The target is an ESAT-6-like protein from Mycobacteriaceae.

Target sequence: MSGELRVDPAVLAGTCSSLSAAAEHLLKQLQTLDSQVEGMLASWRGQSGGTYKEAYVMWSAGADEVEKGLAIMADLLGHAGQEFAAQDDAARAQLGGPHG

Starting minibinder sequence: MSKESEEKKREKKEEKFLAHQLSIQKKEFAEIKKKIIEVLAKLAGSKSPKAIELVAELTPMAEKMDEMIEAMEKAIEKLE

Backbone model:
Amino acid sequence: MSGELRVDPAVLAGTCSSLSAAAEHLLKQLQTLDSQVEGMLASWRGQSGGTYKEAYVMWSAGADEVEKGLAIMADLLGHAGQEFAAQDDAARAQLGGPHG
Amino acid sequence: MSKESEEKKREKKEEKFLAHQLSIQKKEFAEIKKKIIEVLAKLAGSKSPKAIELVAELTPMAEKMDEMIEAMEKAIEKLE
């Protein structure tokens, strides 16, 4: 039985990479939507529909917090995946047999 | 067609666009949460310092995904 991880480190590294990529994708989608909404607000005329601006403000405040968290998470997962793979390589080299 | 009527039509189209985009993004947040839970499950029981660090960072992020999903649902409701 593996002593420290219950899952193959390569599988874990791949899952972390998949999540990191998904986080980067969502981050770009949020930035794109923010730019599109800014464009709509810049062309807004004569009607400050409280519902429209209120919905945007609620979304934008939450999106800003999530963008920061997604960037941190993507970076952390990328590094962690590489470290898990490196630990697995080192452990295999070390466990090649009893060493006196 | 009056200028007021033209602005009302544009506003309605912009509201539909935003509601549609929020609906798409809500699904993406749900997918992120699902992937976070998958990683957390793979780390369960690990004593590795890196695994502990990941659990500490990912757990509040999963909660944040739920908060955003709720916020987007409320925003969509206000646009409809």

All structures described here, and all gains, losses and neutral effects, are computational estimates rather than measurements.

If I32L is introduced into the starting binder, our initial reference, the predicted verdict is essentially no change in binding. In helix 1, I32 rests against target L19 and A22. Leucine keeps both and also reaches A23, L26 and M73, but the wider contact brings no clear benefit, and the edit is not kept.

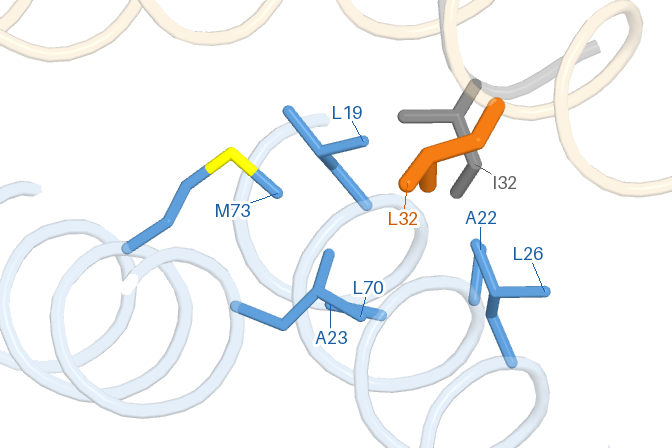
I32L beside target L19, A22, L26 and M73, with the old side chain gray, the new one orange and target residues blue. Throughout, dashed lines are the polar contacts of just the one model drawn; only those that persist from model to model count as bonds in the text.

Carrying E28T and K74E, the binder is predicted to bind far worse than the reference. E28 in helix 1 only grazes target H25, L26 and Q29, and K74 in helix 2 has no stable partner. The variant cannot be placed reliably on the target, so contacts cannot explain the loss.

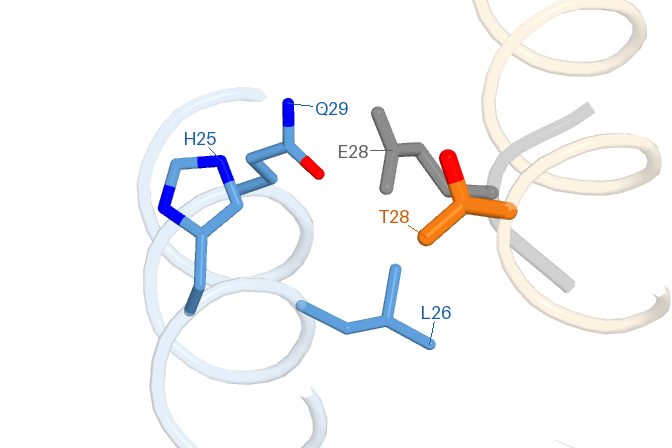
E28T beside target H25, L26 and Q29.

With F29M and K50T, the binder is expected to bind far less avidly. F29 in helix 1 lies against the nonpolar target residues L26, L30 and V66, whereas methionine merely brushes L26. In helix 2, threonine replaces lysine's salt bridge to target E83 with a hydrogen bond. Either change could contribute.

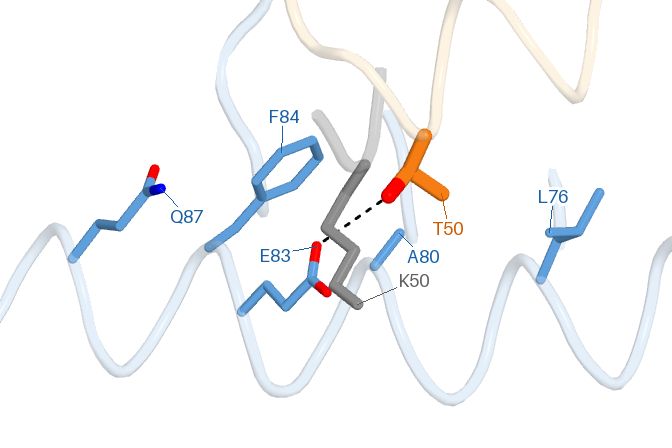
K50T beside target A80, E83 and F84.

Compared with the reference, the binder carrying F29M alone shows a predicted loss of affinity. Methionine retains target L26 and V66 but loses L30, which binder Q25 now touches. A broad, rigid ring probably fills this hydrophobic patch better than a flexible chain.

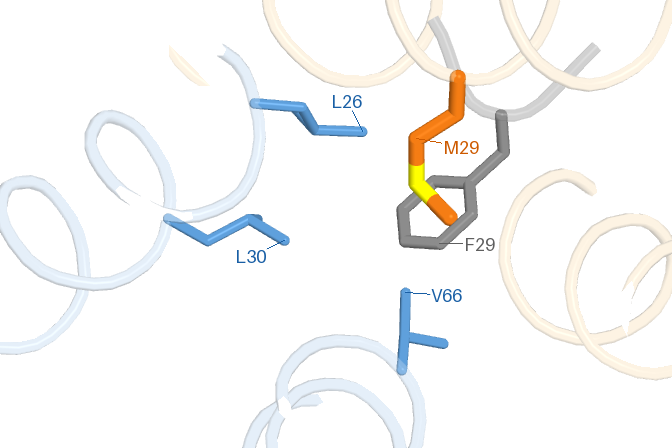
F29M beside target L26, L30 and V66.

Combining E14Q with A75S is a predicted loss for binding. In helix 1, Q14 keeps target M40 and adds W44. In helix 2, S75 loses alanine's contact with target A55, perhaps because a hydroxyl suits that methyl group poorly. The salt bridge from binder K50 to target E83 also disappears, and neither edit can be singled out.

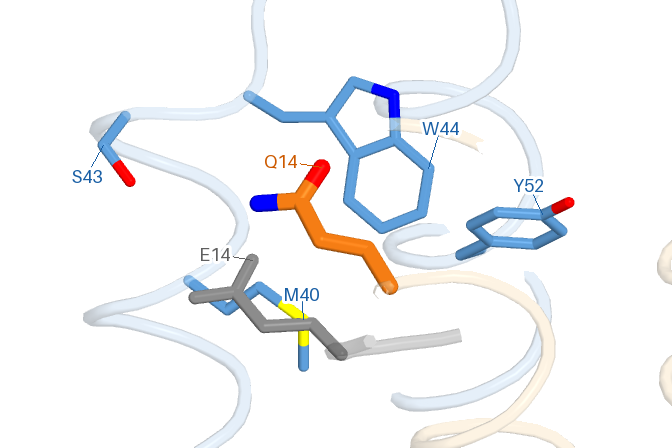
E14Q beside target M40 and W44.

The variant with F17L and I32L looks like a step backward in predicted binding. The smaller L17 in helix 1 keeps target M40 but loses Q36, while binder L32 trades target L19 for L26 and M73. Since I32L alone is neutral, suspicion falls on F17L or the combination.

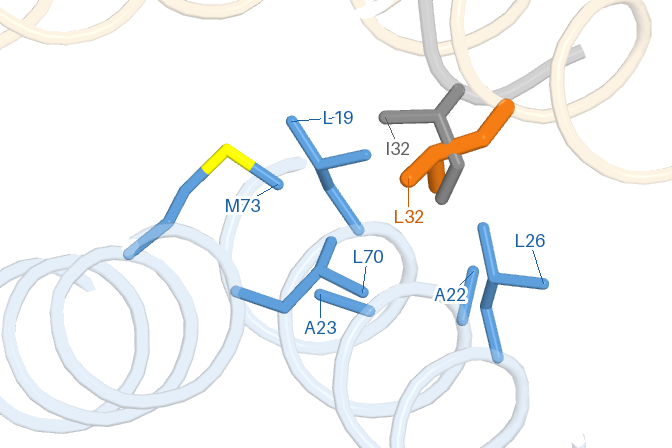
I32L beside target L19, A22, L26 and M73.

If K47N and E57L are introduced, the prediction is a large impairment. Loop position 47 only skims target E4 with either side chain, and position 57 in helix 2 keeps target L76. Elsewhere, binder L54 loses target L76, and binder K35 loses its hydrogen bond to target S18. These modest shifts leave the size of the effect unexplained.

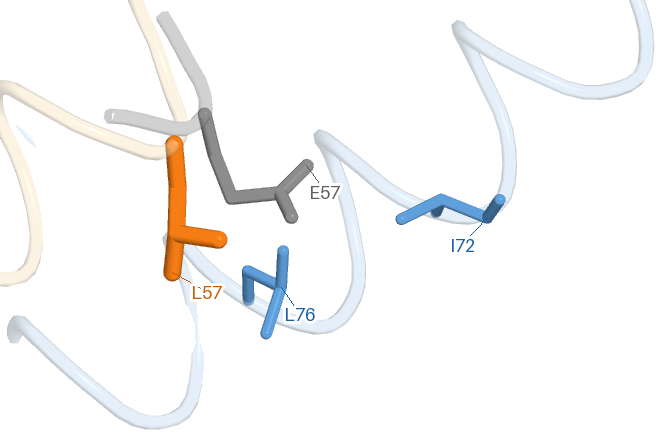
E57L beside target I72 and L76.

Carrying Q21K and K50T, the binder is modelled as binding far worse. Position 21 in helix 1 still touches target L33, but now brings a charge near that nonpolar residue. Binder T50 contacts target A80 and F84 and hydrogen-bonds to E83. Both variants containing K50T fare badly, suggesting that the lost salt bridge matters, although neither isolates it.

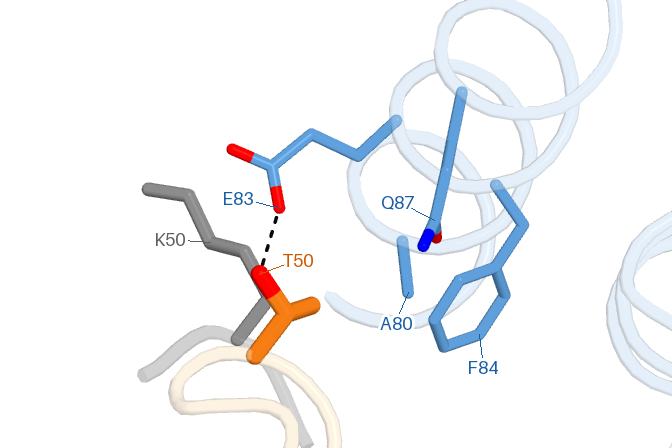
K50T beside target A80, E83, F84 and Q87.

With E15K, the binder is expected to bind much as before. E15 in helix 1 leans on target Y52, whereas lysine leaves it and just brushes W44. Tolerance of this reversal suggests that the negative charge is dispensable. The reference stays unchanged.

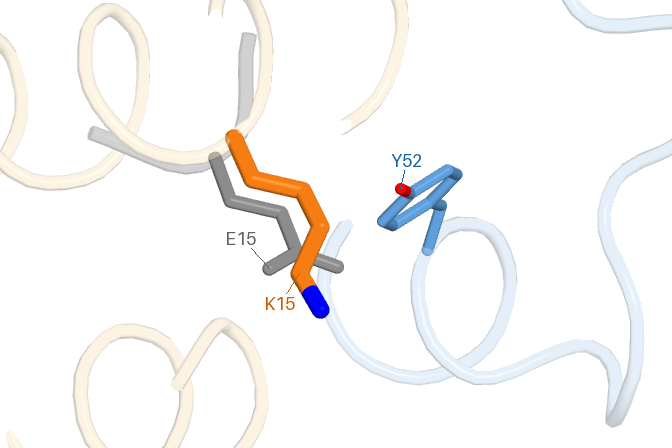
E15K beside target Y52.

Relative to the reference, the binder carrying R10K and F29M shows a computed loss of affinity. Position 10 in helix 1 remains marginal, grazing target S43. Binder M29 keeps only target V66, giving up L26 and L30, which echoes the cost of removing the ring alone.

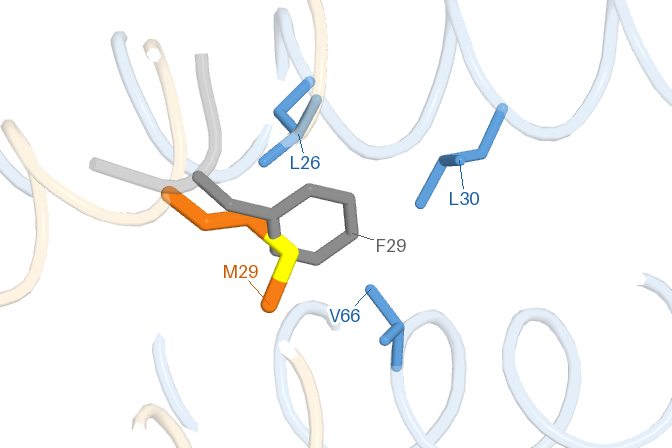
F29M beside target L26, L30 and V66.

L43Q is a large predicted loss for binding. L43, at the end of helix 1, meets target L12, and with glutamine no reliable bound arrangement emerges. A polar amide is presumably a poor substitute in this leucine pairing, because burying it costs hydrogen bonds to water.

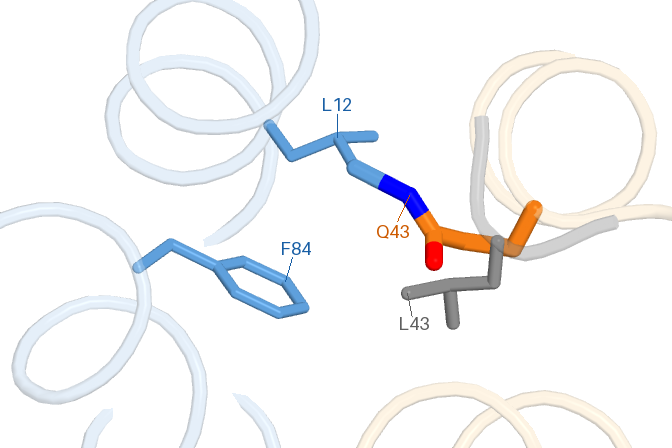
L43Q beside target L12 and F84.

The variant with R10S and E15N looks like a long step backward in the predictions. S10 gives up arginine's faint contacts with target S43 and W44, while binder N15 keeps target Y52. Binder S46 loses its hydrogen bond to the target E4 backbone, but that also happens with the neutral E15K, so the contacts offer no clear cause.

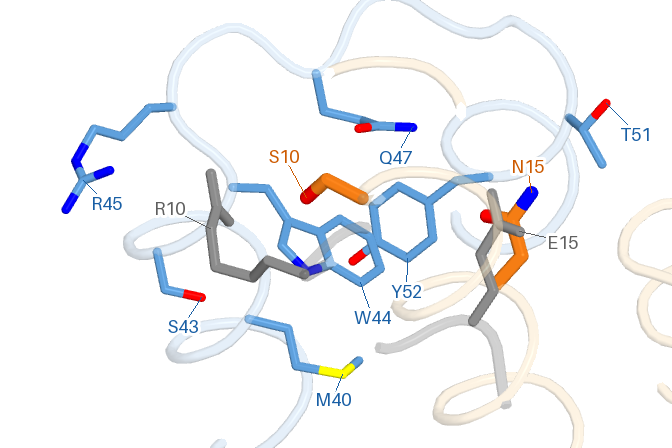
R10S and E15N beside target S43, W44 and Y52.

If I32V and V39L are introduced, the predicted verdict is improvement. In helix 1, the smaller V32 keeps target A22 and exchanges L19 for L26, while the longer L39 extends from target T15 to C16. Binder S46 switches its hydrogen bond from the backbone of target E4 to that of R6. Redistributing nonpolar bulk may seat the helix better, though neither edit can take sole credit. Both are carried into the new reference.

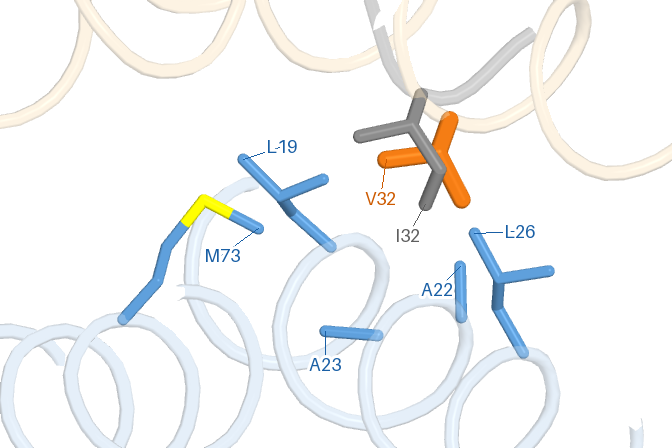
I32V beside target L19, A22 and L26.

Carrying L58F, the binder is predicted to bind far worse than this reference. L58 in helix 2 fits against target M73 and L77. Phenylalanine adds target L19 and L76, but binder L54 and M61 lose target L76 and L70, respectively. The ring may crowd an already filled space and displace its neighbours.

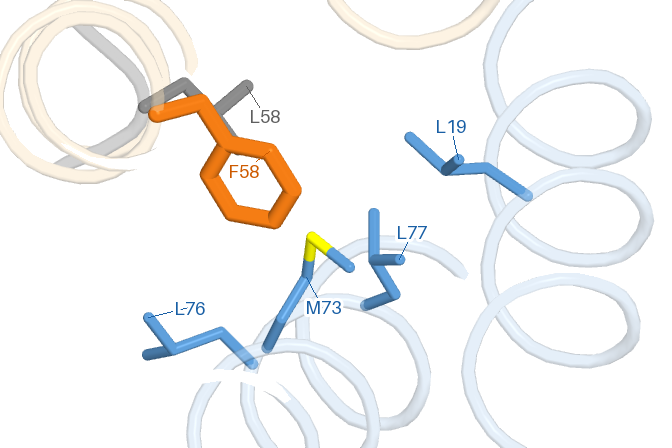
L58F beside target L19, M73, L76 and L77.

With V32L and I36L, the binder is expected to bind less avidly. Along helix 1, L32 exchanges target A22 for A23, and L36 keeps target M73 but loses L19. Binder K35 also loses its hydrogen bond to target S18. Both positions remain hydrophobic, so side-chain shape is the likely issue.

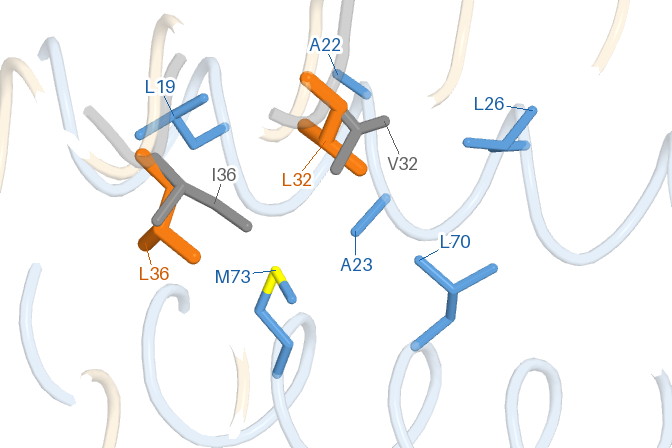
V32L and I36L beside target L19, A22, A23 and M73.

Compared with the reference, the binder carrying L18F shows a predicted gain in affinity. L18 in helix 1 touches target V37, whereas phenylalanine also reaches L33, Y52, A55, Y56 and W59. This aromatic-rich hollow apparently has room that leucine leaves unfilled. L18F joins I32V and V39L in the reference.

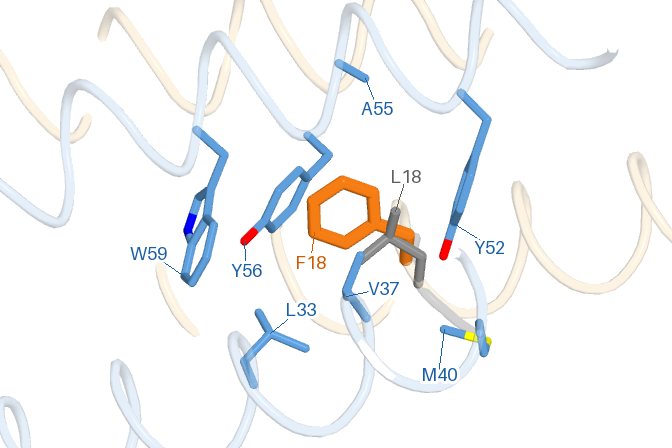
L18F beside target L33, V37, Y52, Y56 and W59.

K78I is predicted to be roughly binding-neutral. K78 in helix 2 forms a salt bridge with target E54 and lies along A55 and M58. Isoleucine forfeits the charge pairing but touches all of these and T51, so added packing may offset the loss. The edit is not kept.

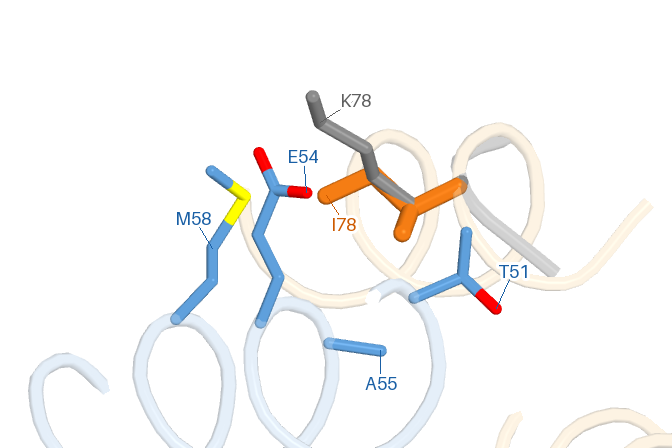
K78I beside target T51, E54, A55 and M58.

The variant with E15D and E28T looks like a setback for computed binding. The shorter D15 loses target Y52, while binder T28 gains packing against target L26 and Q29 and a hydrogen bond to Q29. Elsewhere, target W59 loses its hydrogen bond from binder Q25 and its contact with binder M68. These losses may outweigh the local gains.

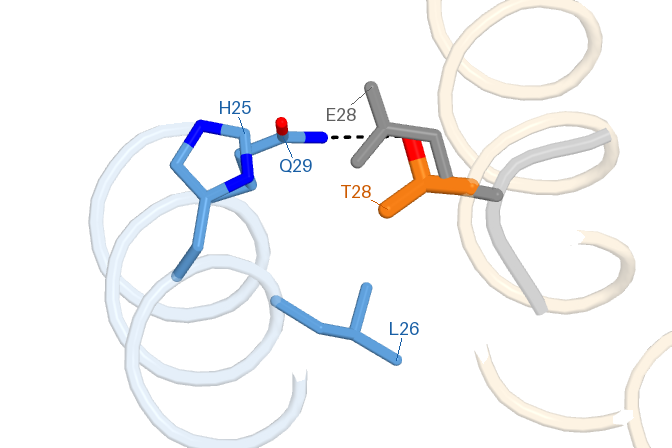
E28T beside target H25, L26 and Q29.

If E15D and F17W are introduced, the prediction is little or no change. D15 exchanges packing against target Y52 for a hydrogen bond to T51, and binder W17 spreads from target M40 onto L33, Q36 and V37. However, binder F18 loses target W59, and binder Q25 loses its hydrogen bond to the target Q29 backbone. Gains and losses may cancel, and the reference stands.

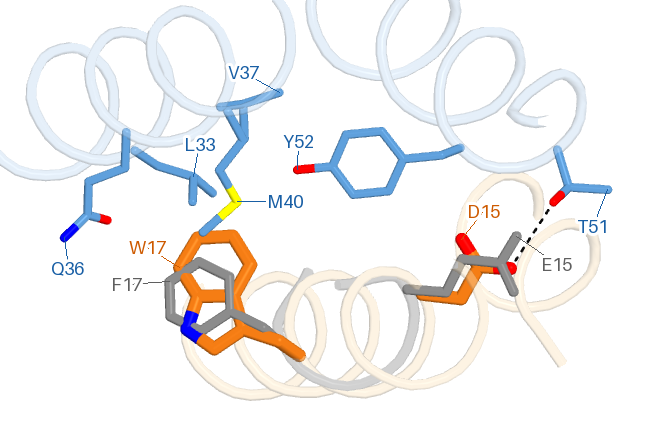
E15D and F17W beside target L33, V37, M40, T51 and Y52.

The best design overall carries L18F, I32V and V39L, and is predicted to bind far better than the start, with a confidently modelled interface.

Final sequence: MSKESEEKKREKKEEKFFAHQLSIQKKEFAEVKKKIIELLAKLAGSKSPKAIELVAELTPMAEKMDEMIEAMEKAIEKLE

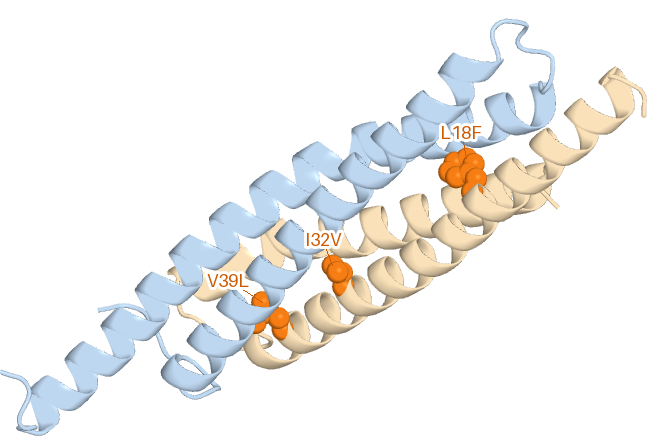
The final complex, with the target pale blue, the binder pale orange and the side chains from L18F, I32V and V39L as orange spheres.

For this target, the predictions favor a long, largely nonpolar face spanning both binder helices, with each side chain sized to its site. Phenylalanine suits position 18, against target Y52, Y56 and W59, and position 29, against target L26, L30 and V66. Leucine suits position 43, against target L12, and position 58, against target M73 and L77. Binder V32 and L39 are favored as a pair, with I36 retained between them. Among polar contacts, the salt bridge from binder K50 to target E83 appears worth keeping, while positions 15 and 78 tolerate some changes of charge.

The predictions argue against a polar amide at binder position 43, methionine at 29 and an aromatic ring at 58. Threonine at 28 or 50 also warrants caution, though that evidence comes only from paired edits. Added bulk is favored where it appears to fill free space, and more contacts alone do not assure stronger predicted binding.